User: The target is large ribosomal subunit protein bL21 from a Patescibacteria bacterium.

Target sequence: MKAVIKTGGKQYLVGENDVLVVDKLPEAEAAKVTFNEVLLTADDEGKTVTLGTPTVAEAKVEAEVVQQFKDDKLRVFKMRRRKRYRKSMGHRQDLTKIKIVSITA

Starting antibody Fv, with heavy (HC) and light (LC) chains each numbered sequentially: VH: EVQLVESGGNLVQPGGSLRLSCEVSGFTDDINFFSWVRQAPGQGLEWLSIIWFENMIFYAESVKDRFTISRPDSKNTLYLQMNSLRAEDTGTYFCARIDLEGRFSLDVWGQGTTVTVSS VL: DIQMTQSPSSLSASVGDRVTITCQASQDLSNGLNWYQQKPGKAPKLLIYGASNLHTGVSSKFSGSGSGTHFTLTISSLQPEDIATYYCQQGGSVSFSFGGGTKVEIK

The predicted pose of the binder on its target:
């Protein structure tokens, strides 16, 4: 079973037992998280596909929080007043690693 | 912002083959889905194919077994391999992005590439 | 496959007229019907998604209604820039389909 979920304003393709990184979730490490915004589900062979209207009714994806961490891949370029130098600043984005436990359609 | 540019349209003879490309550019940190749509001269739009996941590929009956959609880069380039071409395959070929939250509407389109199948 | 029947195939109306285009589906789509405008030589442009939702940047002169198997697109006041062909499209199955189109002209 595969699904497309929406969380944090972004869409993710997930399957059972997948490990992925999403924008920060409020739950603590080892906590369970349920995603109810499921936009599409499909069997593993792609023969049965259910399209959301905009979500798939009664569908949910359960996950477990593996890690809460910060990442600094996002760089905000800050321009100082016109003088003798430029300065760049990193921005650390809060992220959550999750493991998909089950997908229920 | 996602931009789509089709290429590879050409003049070919019946029974020939052609490979169309769709270059995807812009901000794409979300998963994105794309479709091929064609339009014969003076005619309406005809949906052709979608690739949802690696093994979730669907075709219009009119092109099934002759056309193959693929996405080897998974992100940046969508292909349509067209084999056993016929005169009725003549038209403009578009790629378009599917908006899942917008009820699977096609919210971004390329400008199209023209295929002519003629002897 | 879901068959889409669009009517009329063409129409001619005066500037300022209210124009209504219809689309029927062979199966229940709920609200899974989208509308497009295509001007000659151009790619189609999304107008309405999910039967009644205005796509970002589209004029509020366009409105959509319906659910199930019967849907309408309305242009509240036809203007010269609205000369185009209009298409409905079902997004209710994994294999999409379009209506045959409605060519809109001004008298």
């Amino acid at each position: 079973m595969k699904a497309v979920i929406k969380t944090g304003g972004k869409q993710y393709l997930v399957g059972e037992n997948d490990v992925l990184v999403v924008d920060k979730l409020p739950e603590a490490e080892a906590a369970k998280v349920t995603f109810n915004e499921v936009l599409l589900t499909a069997d593993d062979e792609g023969k049965t596909v259910t399209l959301g209207t905009p979500t798939v009714a009664e569908a949910k994806v359960e996950a477990e929080v593996v890690q809460q961490f910060k990442d600094d891949k996002l760089r905000v370029f800050k321009m100082r007043r016109r003088k003798r130098y430029r300065k760049s600043m990193g921005h650390r984005q809060d992220l959550t690693k999750i493991k998909i436990v089950s997908i229920t359609a | 912002e996602v931009q789509l540019v089709e290429s590879g349209g050409n003049l070919v003879q019946p029974g020939g083959s052609l490979r169309l490309s769709c270059e995807v550019s812009g901000f794409t940190d979300d998963i994105n889905f794309f479709s091929w749509v064609r339009q014969a001269p003076g005619q309406g739009l005809e949906w052709l194919s979608i690739i949802w996941f690696e093994n979730m590929i669907f075709y219009a009956e009119s092109v099934k077994d002759r056309f193959t959609i693929s996405r080897p880069d998974s992100k940046n380039t969508l292909y349509l391999q067209m084999n056993s071409l016929r005169a009725e395959d003549t038209g403009t070929y578009f790629c378009a992005r599917i908006d899942l939250e917008g009820r699977f509407s096609l919210d971004v389109w390329g400008q199209g590439t023209t295929v002519t199948v003629s002897s | 496959d879901i068959q889409m029947t669009q009517s009329p195939s063409s129409l001619s109306a005066s500037v300022g007229d209210r124009v209504t285009i219809t689309c029927q589906a062979s199966q229940d789509l709920s609200n899974g019907l989208n509308w497009y405008q295509q001007k000659p030589g151009k790619a189609p442009k999304l107008l309405i998604y999910g039967a009644s939702n205005l796509h970002t940047g589209v004029s509020s002169k366009f409105s959509g209604s319906g659910s199930g198997t019967h849907f309408t697109l309305t242009i509240s006041s036809l203007q010269p820039e609205d000369i185009a062909t209009y298409y409905c499209q079902q997004g209710g199955s994994v294999s999409f389909s379009f209506g045959g189109g409605t060519k809109v002209e001004i008298k």

All structures and outcomes here are computed predictions, not laboratory measurements.

What would you expect from HC D29S/F53L? D29 has no steady target contact, while F53 rests against target K2, V4, L13 and L40.

Model: Expect roughly unchanged binding, so the starting design stays. S29 also lacks steady contact, and L53 keeps only target L13. New contacts from HC W52, M56 and L100 to target L51, T48 and L40, respectively, may offset the lost ring.

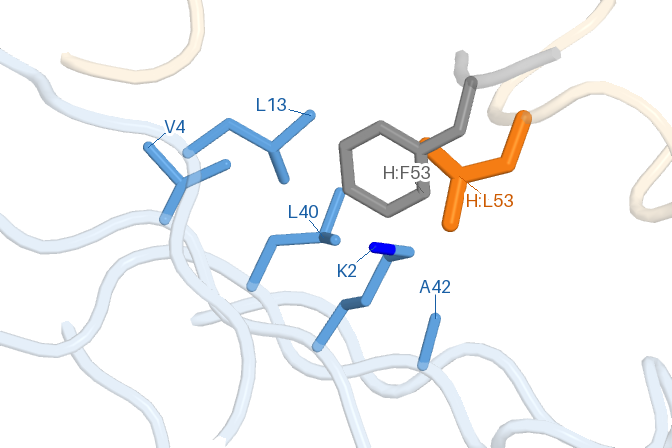
HC F53L near target K2, V4, L13 and L40, with the old side chain gray, the new one orange and target residues blue. These views use one predicted model apiece and draw its polar contacts as dashes; some don't hold up in repeat predictions, and the text doesn't count them.

User: LC V94, in CDR-L3, touches target V49. True or false: with V94P, predicted binding falls below that of the best design so far.

Model: False; predicted binding is far better, and the swap carries forward. P94 still touches target V49, and HC W52 gains target L51. Proline may stiffen the loop while keeping a nonpolar surface against the target strand.

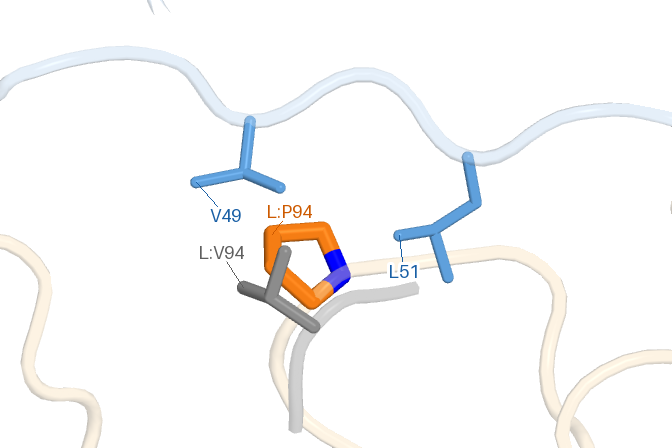
LC V94P with target V49 and L51.

User: HC F104, in CDR-H3, lies against target L51 and G52. Assess whether F104H damages predicted binding.

Model: It does; predicted binding suffers, and F104 stays. H104 keeps target L51 but loses G52. A smaller, more polar ring probably suits this hydrophobic patch less well.

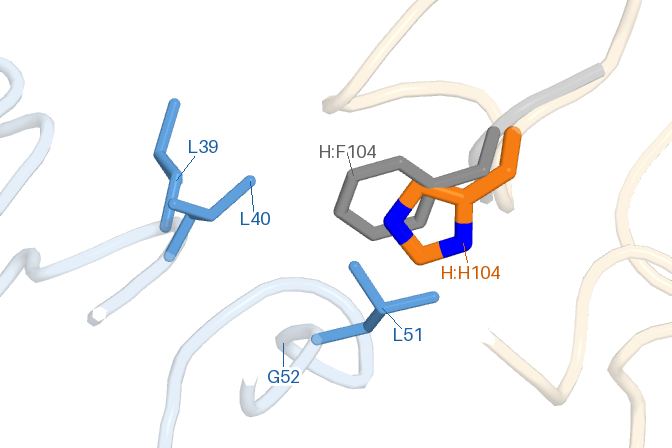
HC F104H with target L39, L40, L51 and G52.

User: HC W52, in CDR-H2, contacts target L40 and L51, and LC S93 only grazes L51. What would you expect from HC W52I/LC S93R?

Model: Expect weaker binding, likely, so neither is kept. The pose shifts, with I52 just brushing target V4 and L40, R93 still grazing L51, and HC I31 losing target Y12 and L13. Removing the broad tryptophan ring could explain this, but neither swap is tested alone.

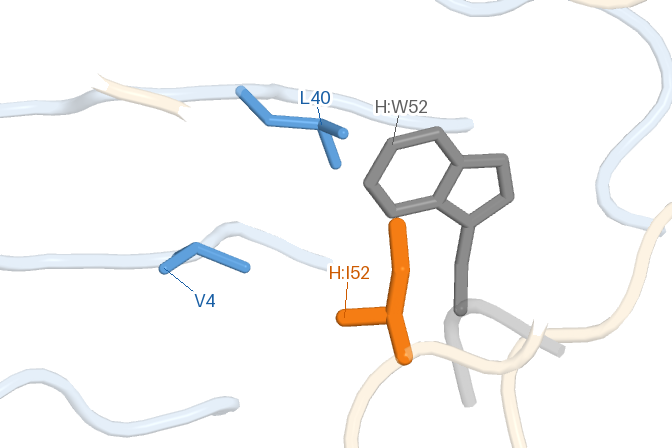
HC W52I with target V4 and L40, the old binder overlaid on the new pose.

User: HC R103 hydrogen-bonds to the backbone of target G52 and touches T53. True or false: R103Y is predicted to bind less well than the best design so far.

Model: False; predicted binding is about the same, and R103 stays. Y103 gives up the hydrogen bond but lies against target T53 and P54, while LC S30 gains T53. Ring packing on this target loop may replace the polar contact.

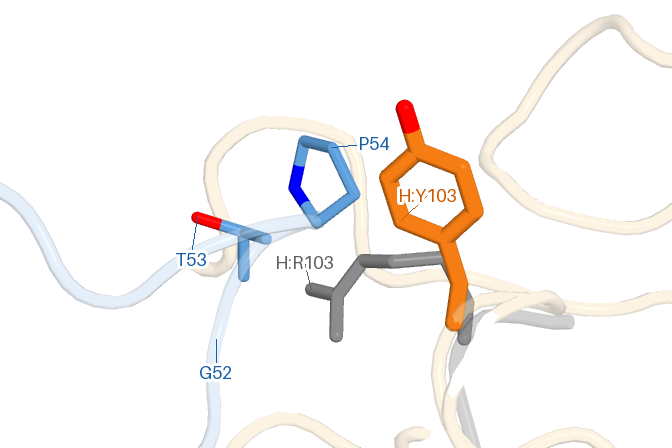
HC R103Y with target G52, T53 and P54.

User: LC F96 makes only glancing contact with target L51. Assess whether F96R damages predicted binding.

Model: It does; predicted binding weakens, so F96 stays. R96 also just skims target L51, while HC F33 loses target V4 and HC M56 gains T48. These contacts explain little. A charge here may disturb the packing that supports the binding loops.

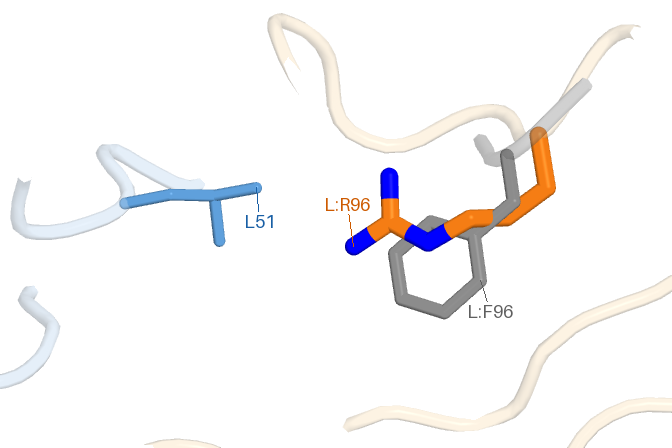
LC F96R with target L51.

User: HC M56 touches target A42, D43, G46 and V49, and LC P94 touches V49. What would you expect from HC M56W/LC P94D?

Model: Expect much weaker binding, and both are dropped. No reliable pose emerges, so the new contacts are unknown. Tryptophan might crowd the site, or aspartate might be unwelcome beside nonpolar target V49, but their effects cannot be separated.

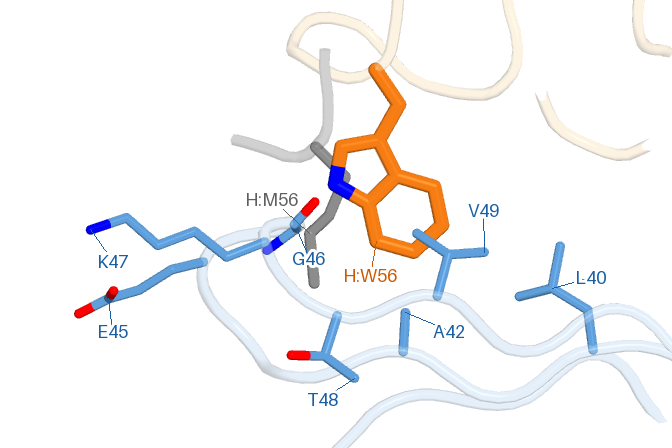
HC M56W with target L40, A42, G46 and V49.

User: HC D30, in CDR-H1, lightly brushes target K10 and Q11. True or false: D30N lowers predicted binding.

Model: False; predicted binding holds about level, and D30 stays. N30 hydrogen-bonds to the backbone of target Q11 and touches Y12. Target L51 trades its contact with HC W52 for one with LC P94. The added hydrogen bond may do little more than replace one with water.

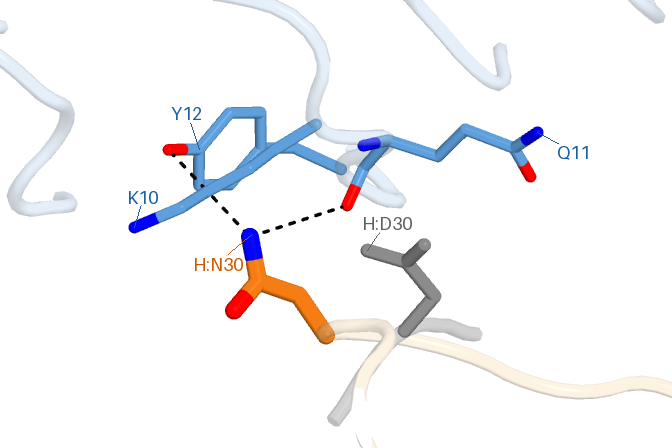
HC D30N with target K10, Q11 and Y12.

User: HC I31 contacts target Q11, Y12 and L13, and HC R103 still meets G52 and T53. Assess whether HC I31A/R103D damages predicted binding.

Model: It does; predicted binding drops, and neither is kept. A31 touches target V4, Q11 and Y12 but loses L13, while D103 has no steady contact. Both side chains are shorter, so lost reach is plausible, though either swap could be responsible.

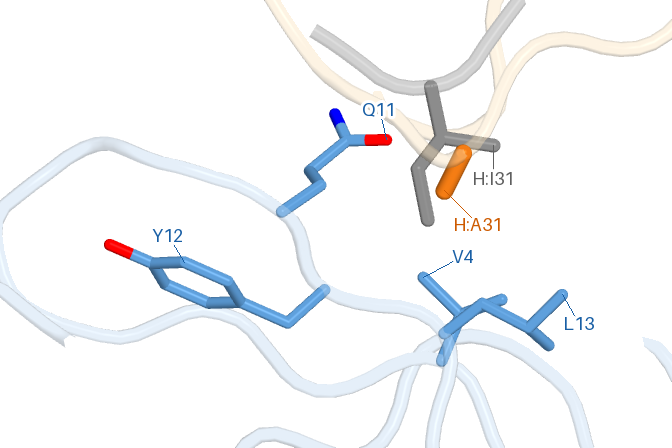
HC I31A with target V4, Q11, Y12 and L13.

User: HC E54 has no steady target contact, and HC M56 sits against target A42, D43, G46 and V49. What would you expect from HC E54D/M56I?

Model: Expect stronger binding, probably. Both join LC V94P in the best design so far. D54 still has no steady contact, I56 lies against target D44 and K47, and HC F58 loses target V49. The contacts don't clearly explain the gain. Shorter, less flexible side chains may settle CDR-H2, but neither swap earns the credit alone.

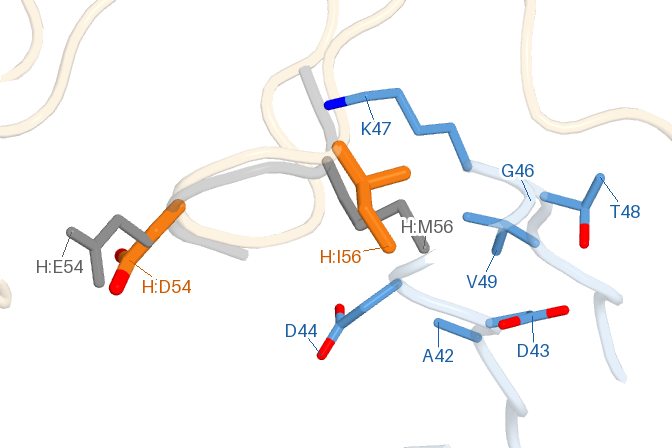
HC E54D/M56I with target A42, D43, D44, G46, K47 and V49.

User: HC F53 now contacts target K2, L13, L40 and A42. True or false: F53P is predicted to bind less well than the best design so far.

Model: True, predicted binding is weaker, so F53 stays. P53 keeps only target L13. HC D54 gains a salt bridge to target K2, but HC I31 loses its backbone hydrogen bond to target Q11, and HC W52 loses target L51. Leucine also kept only L13 and was tolerated in an earlier pair, so proline's backbone constraint may matter more than the missing ring.

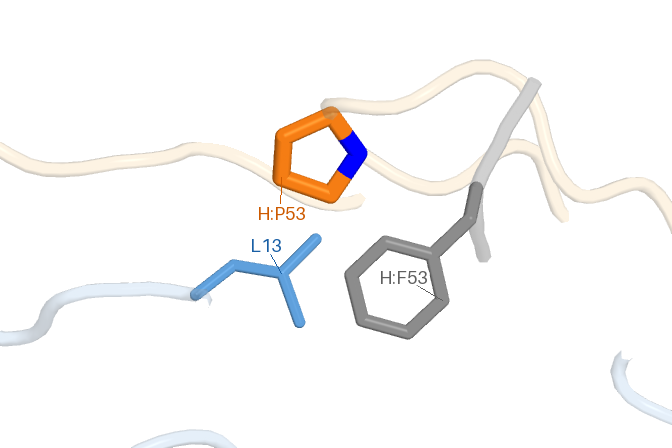
HC F53P with target L13, the old binder overlaid on the new pose.

User: With HC E54D/M56I in place, HC R103 still hydrogen-bonds to target G52 and touches T53. Assess whether R103Y damages predicted binding here.

Model: It doesn't; predicted binding is stable, and R103 stays. Y103 again rests on target T53 and P54, while HC F33 loses target V4. Either long side chain appears to serve this loop.

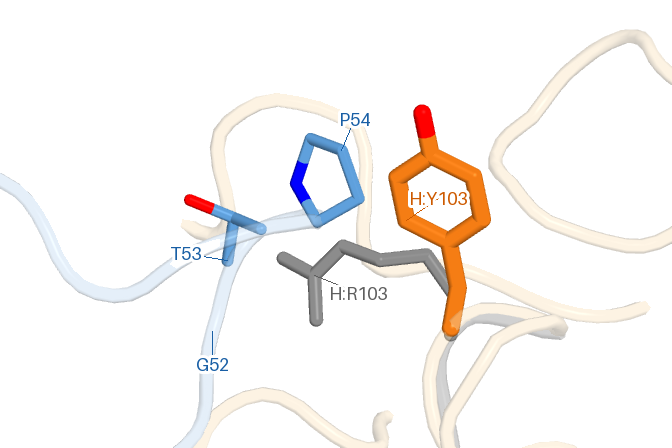
HC R103Y with target G52, T53 and P54.

User: HC L100, in CDR-H3, nestles against target V4 and L39. What would you expect from L100M?

Model: Expect roughly unchanged binding, so L100 stays. M100 keeps both contacts and adds target L40, while HC F33 moves from target V4 to L40 and HC I56 gains target V49. Methionine probably fits because it preserves nonpolar character at a similar size.

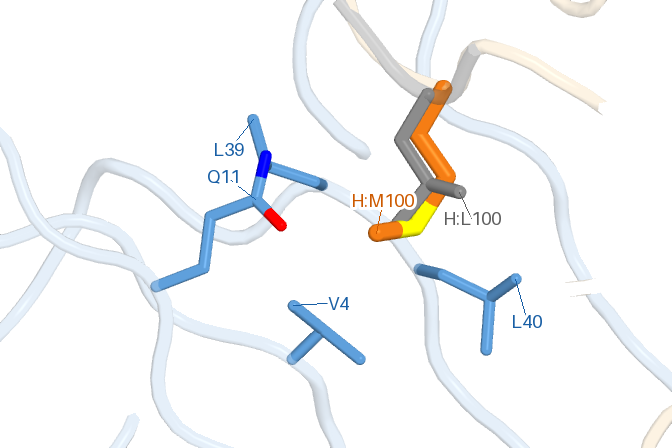
HC L100M with target V4, L39 and L40.

User: HC F53 touches target K2, L13, L40 and A42, and HC R103 meets G52 and T53. True or false: HC F53P/R103Y lowers predicted binding.

Model: True, predicted binding falls, and neither is kept. The pose shifts, with P53 touching only target L13 and Y103 touching T53 and P54. The hydrogen bond from HC I31 to target Q11 is lost again. Since R103Y alone changes little and F53P alone hurts, proline is the likely cause.

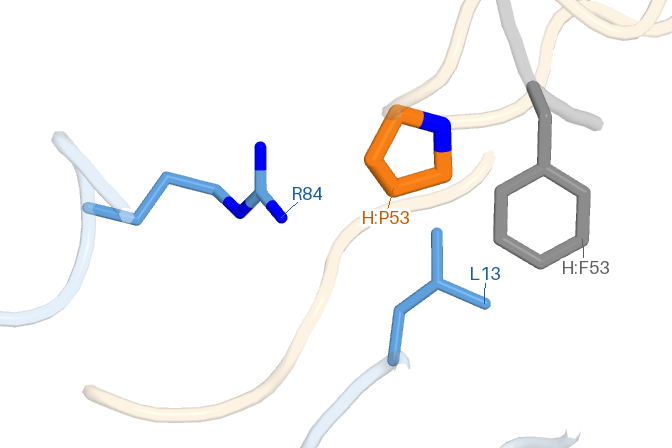
HC F53P with target L13 and R84, the old binder overlaid on the new pose.

User: Assess whether HC L100R, replacing the leucine against target V4 and L39, damages predicted binding.

Model: It does; predicted binding suffers badly, and L100 stays. R100 hydrogen-bonds to target Q11 but leaves V4 and L39. HC I31 loses both target V4 and its backbone hydrogen bond to Q11. With methionine tolerated, the likely problem is a charge at a hydrophobic spot.

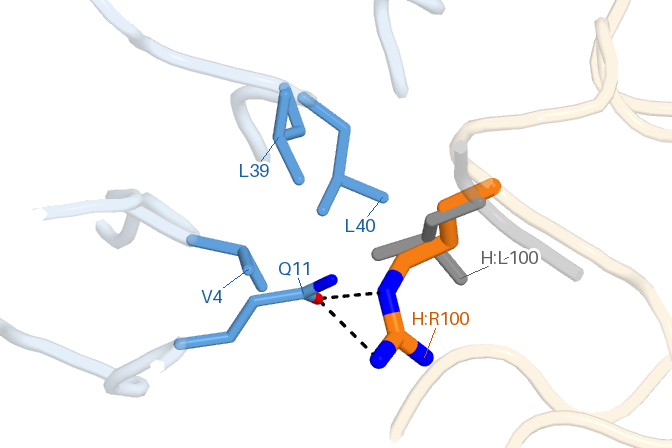
HC L100R with target V4, Q11, L39 and L40.

User: Which design is best overall?

Model: The one with HC E54D/M56I and LC V94P. It is predicted to bind far better than the start, with a confidently modelled interface.

Final sequence: VH: EVQLVESGGNLVQPGGSLRLSCEVSGFTDDINFFSWVRQAPGQGLEWLSIIWFDNIIFYAESVKDRFTISRPDSKNTLYLQMNSLRAEDTGTYFCARIDLEGRFSLDVWGQGTTVTVSS VL: DIQMTQSPSSLSASVGDRVTITCQASQDLSNGLNWYQQKPGKAPKLLIYGASNLHTGVSSKFSGSGSGTHFTLTISSLQPEDIATYYCQQGGSPSFSFGGGTKVEIK

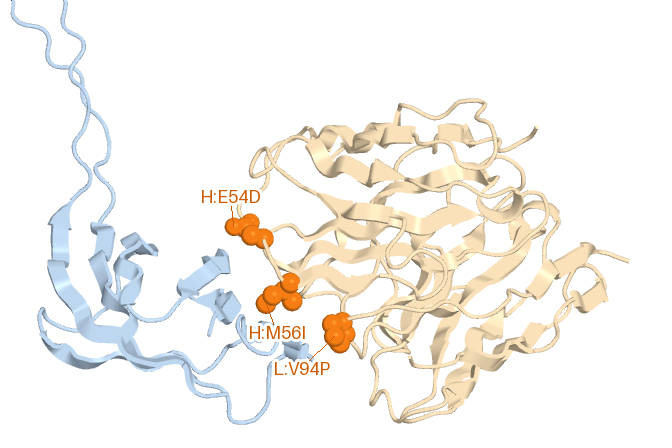
The final complex, with the target pale blue, the binder pale orange and side chains that differ from the start as orange spheres.

User: What does this target want from a binder?

Model: The predictions favor nonpolar coverage of the target strands at V4, L13, L39, L40, V49 and L51. HC I31, F33, W52, F53, L100 and F104 supply most of it. HC 100 suits leucine or methionine, and HC 104 prefers phenylalanine to histidine. Proline at LC 94, against target V49, gives the largest predicted gain, and HC D54 with I56 adds more as a pair.

Polar contacts border this patch. HC E101 forms a salt bridge with target K6 and a hydrogen bond with Q11, though it is never varied. Backbone hydrogen bonds link HC I31 to target Q11 and HC N55 to target K47. HC 103 accepts arginine or tyrosine against the target loop at T53.

The predictions argue against arginine at HC 100 or LC 96 and proline at HC 53. They also disfavor HC W52I/LC S93R, HC I31A/R103D and especially HC M56W/LC P94D, each judged only as a pair. An added hydrogen bond or salt bridge is not enough in these predictions when the surrounding packing is lost.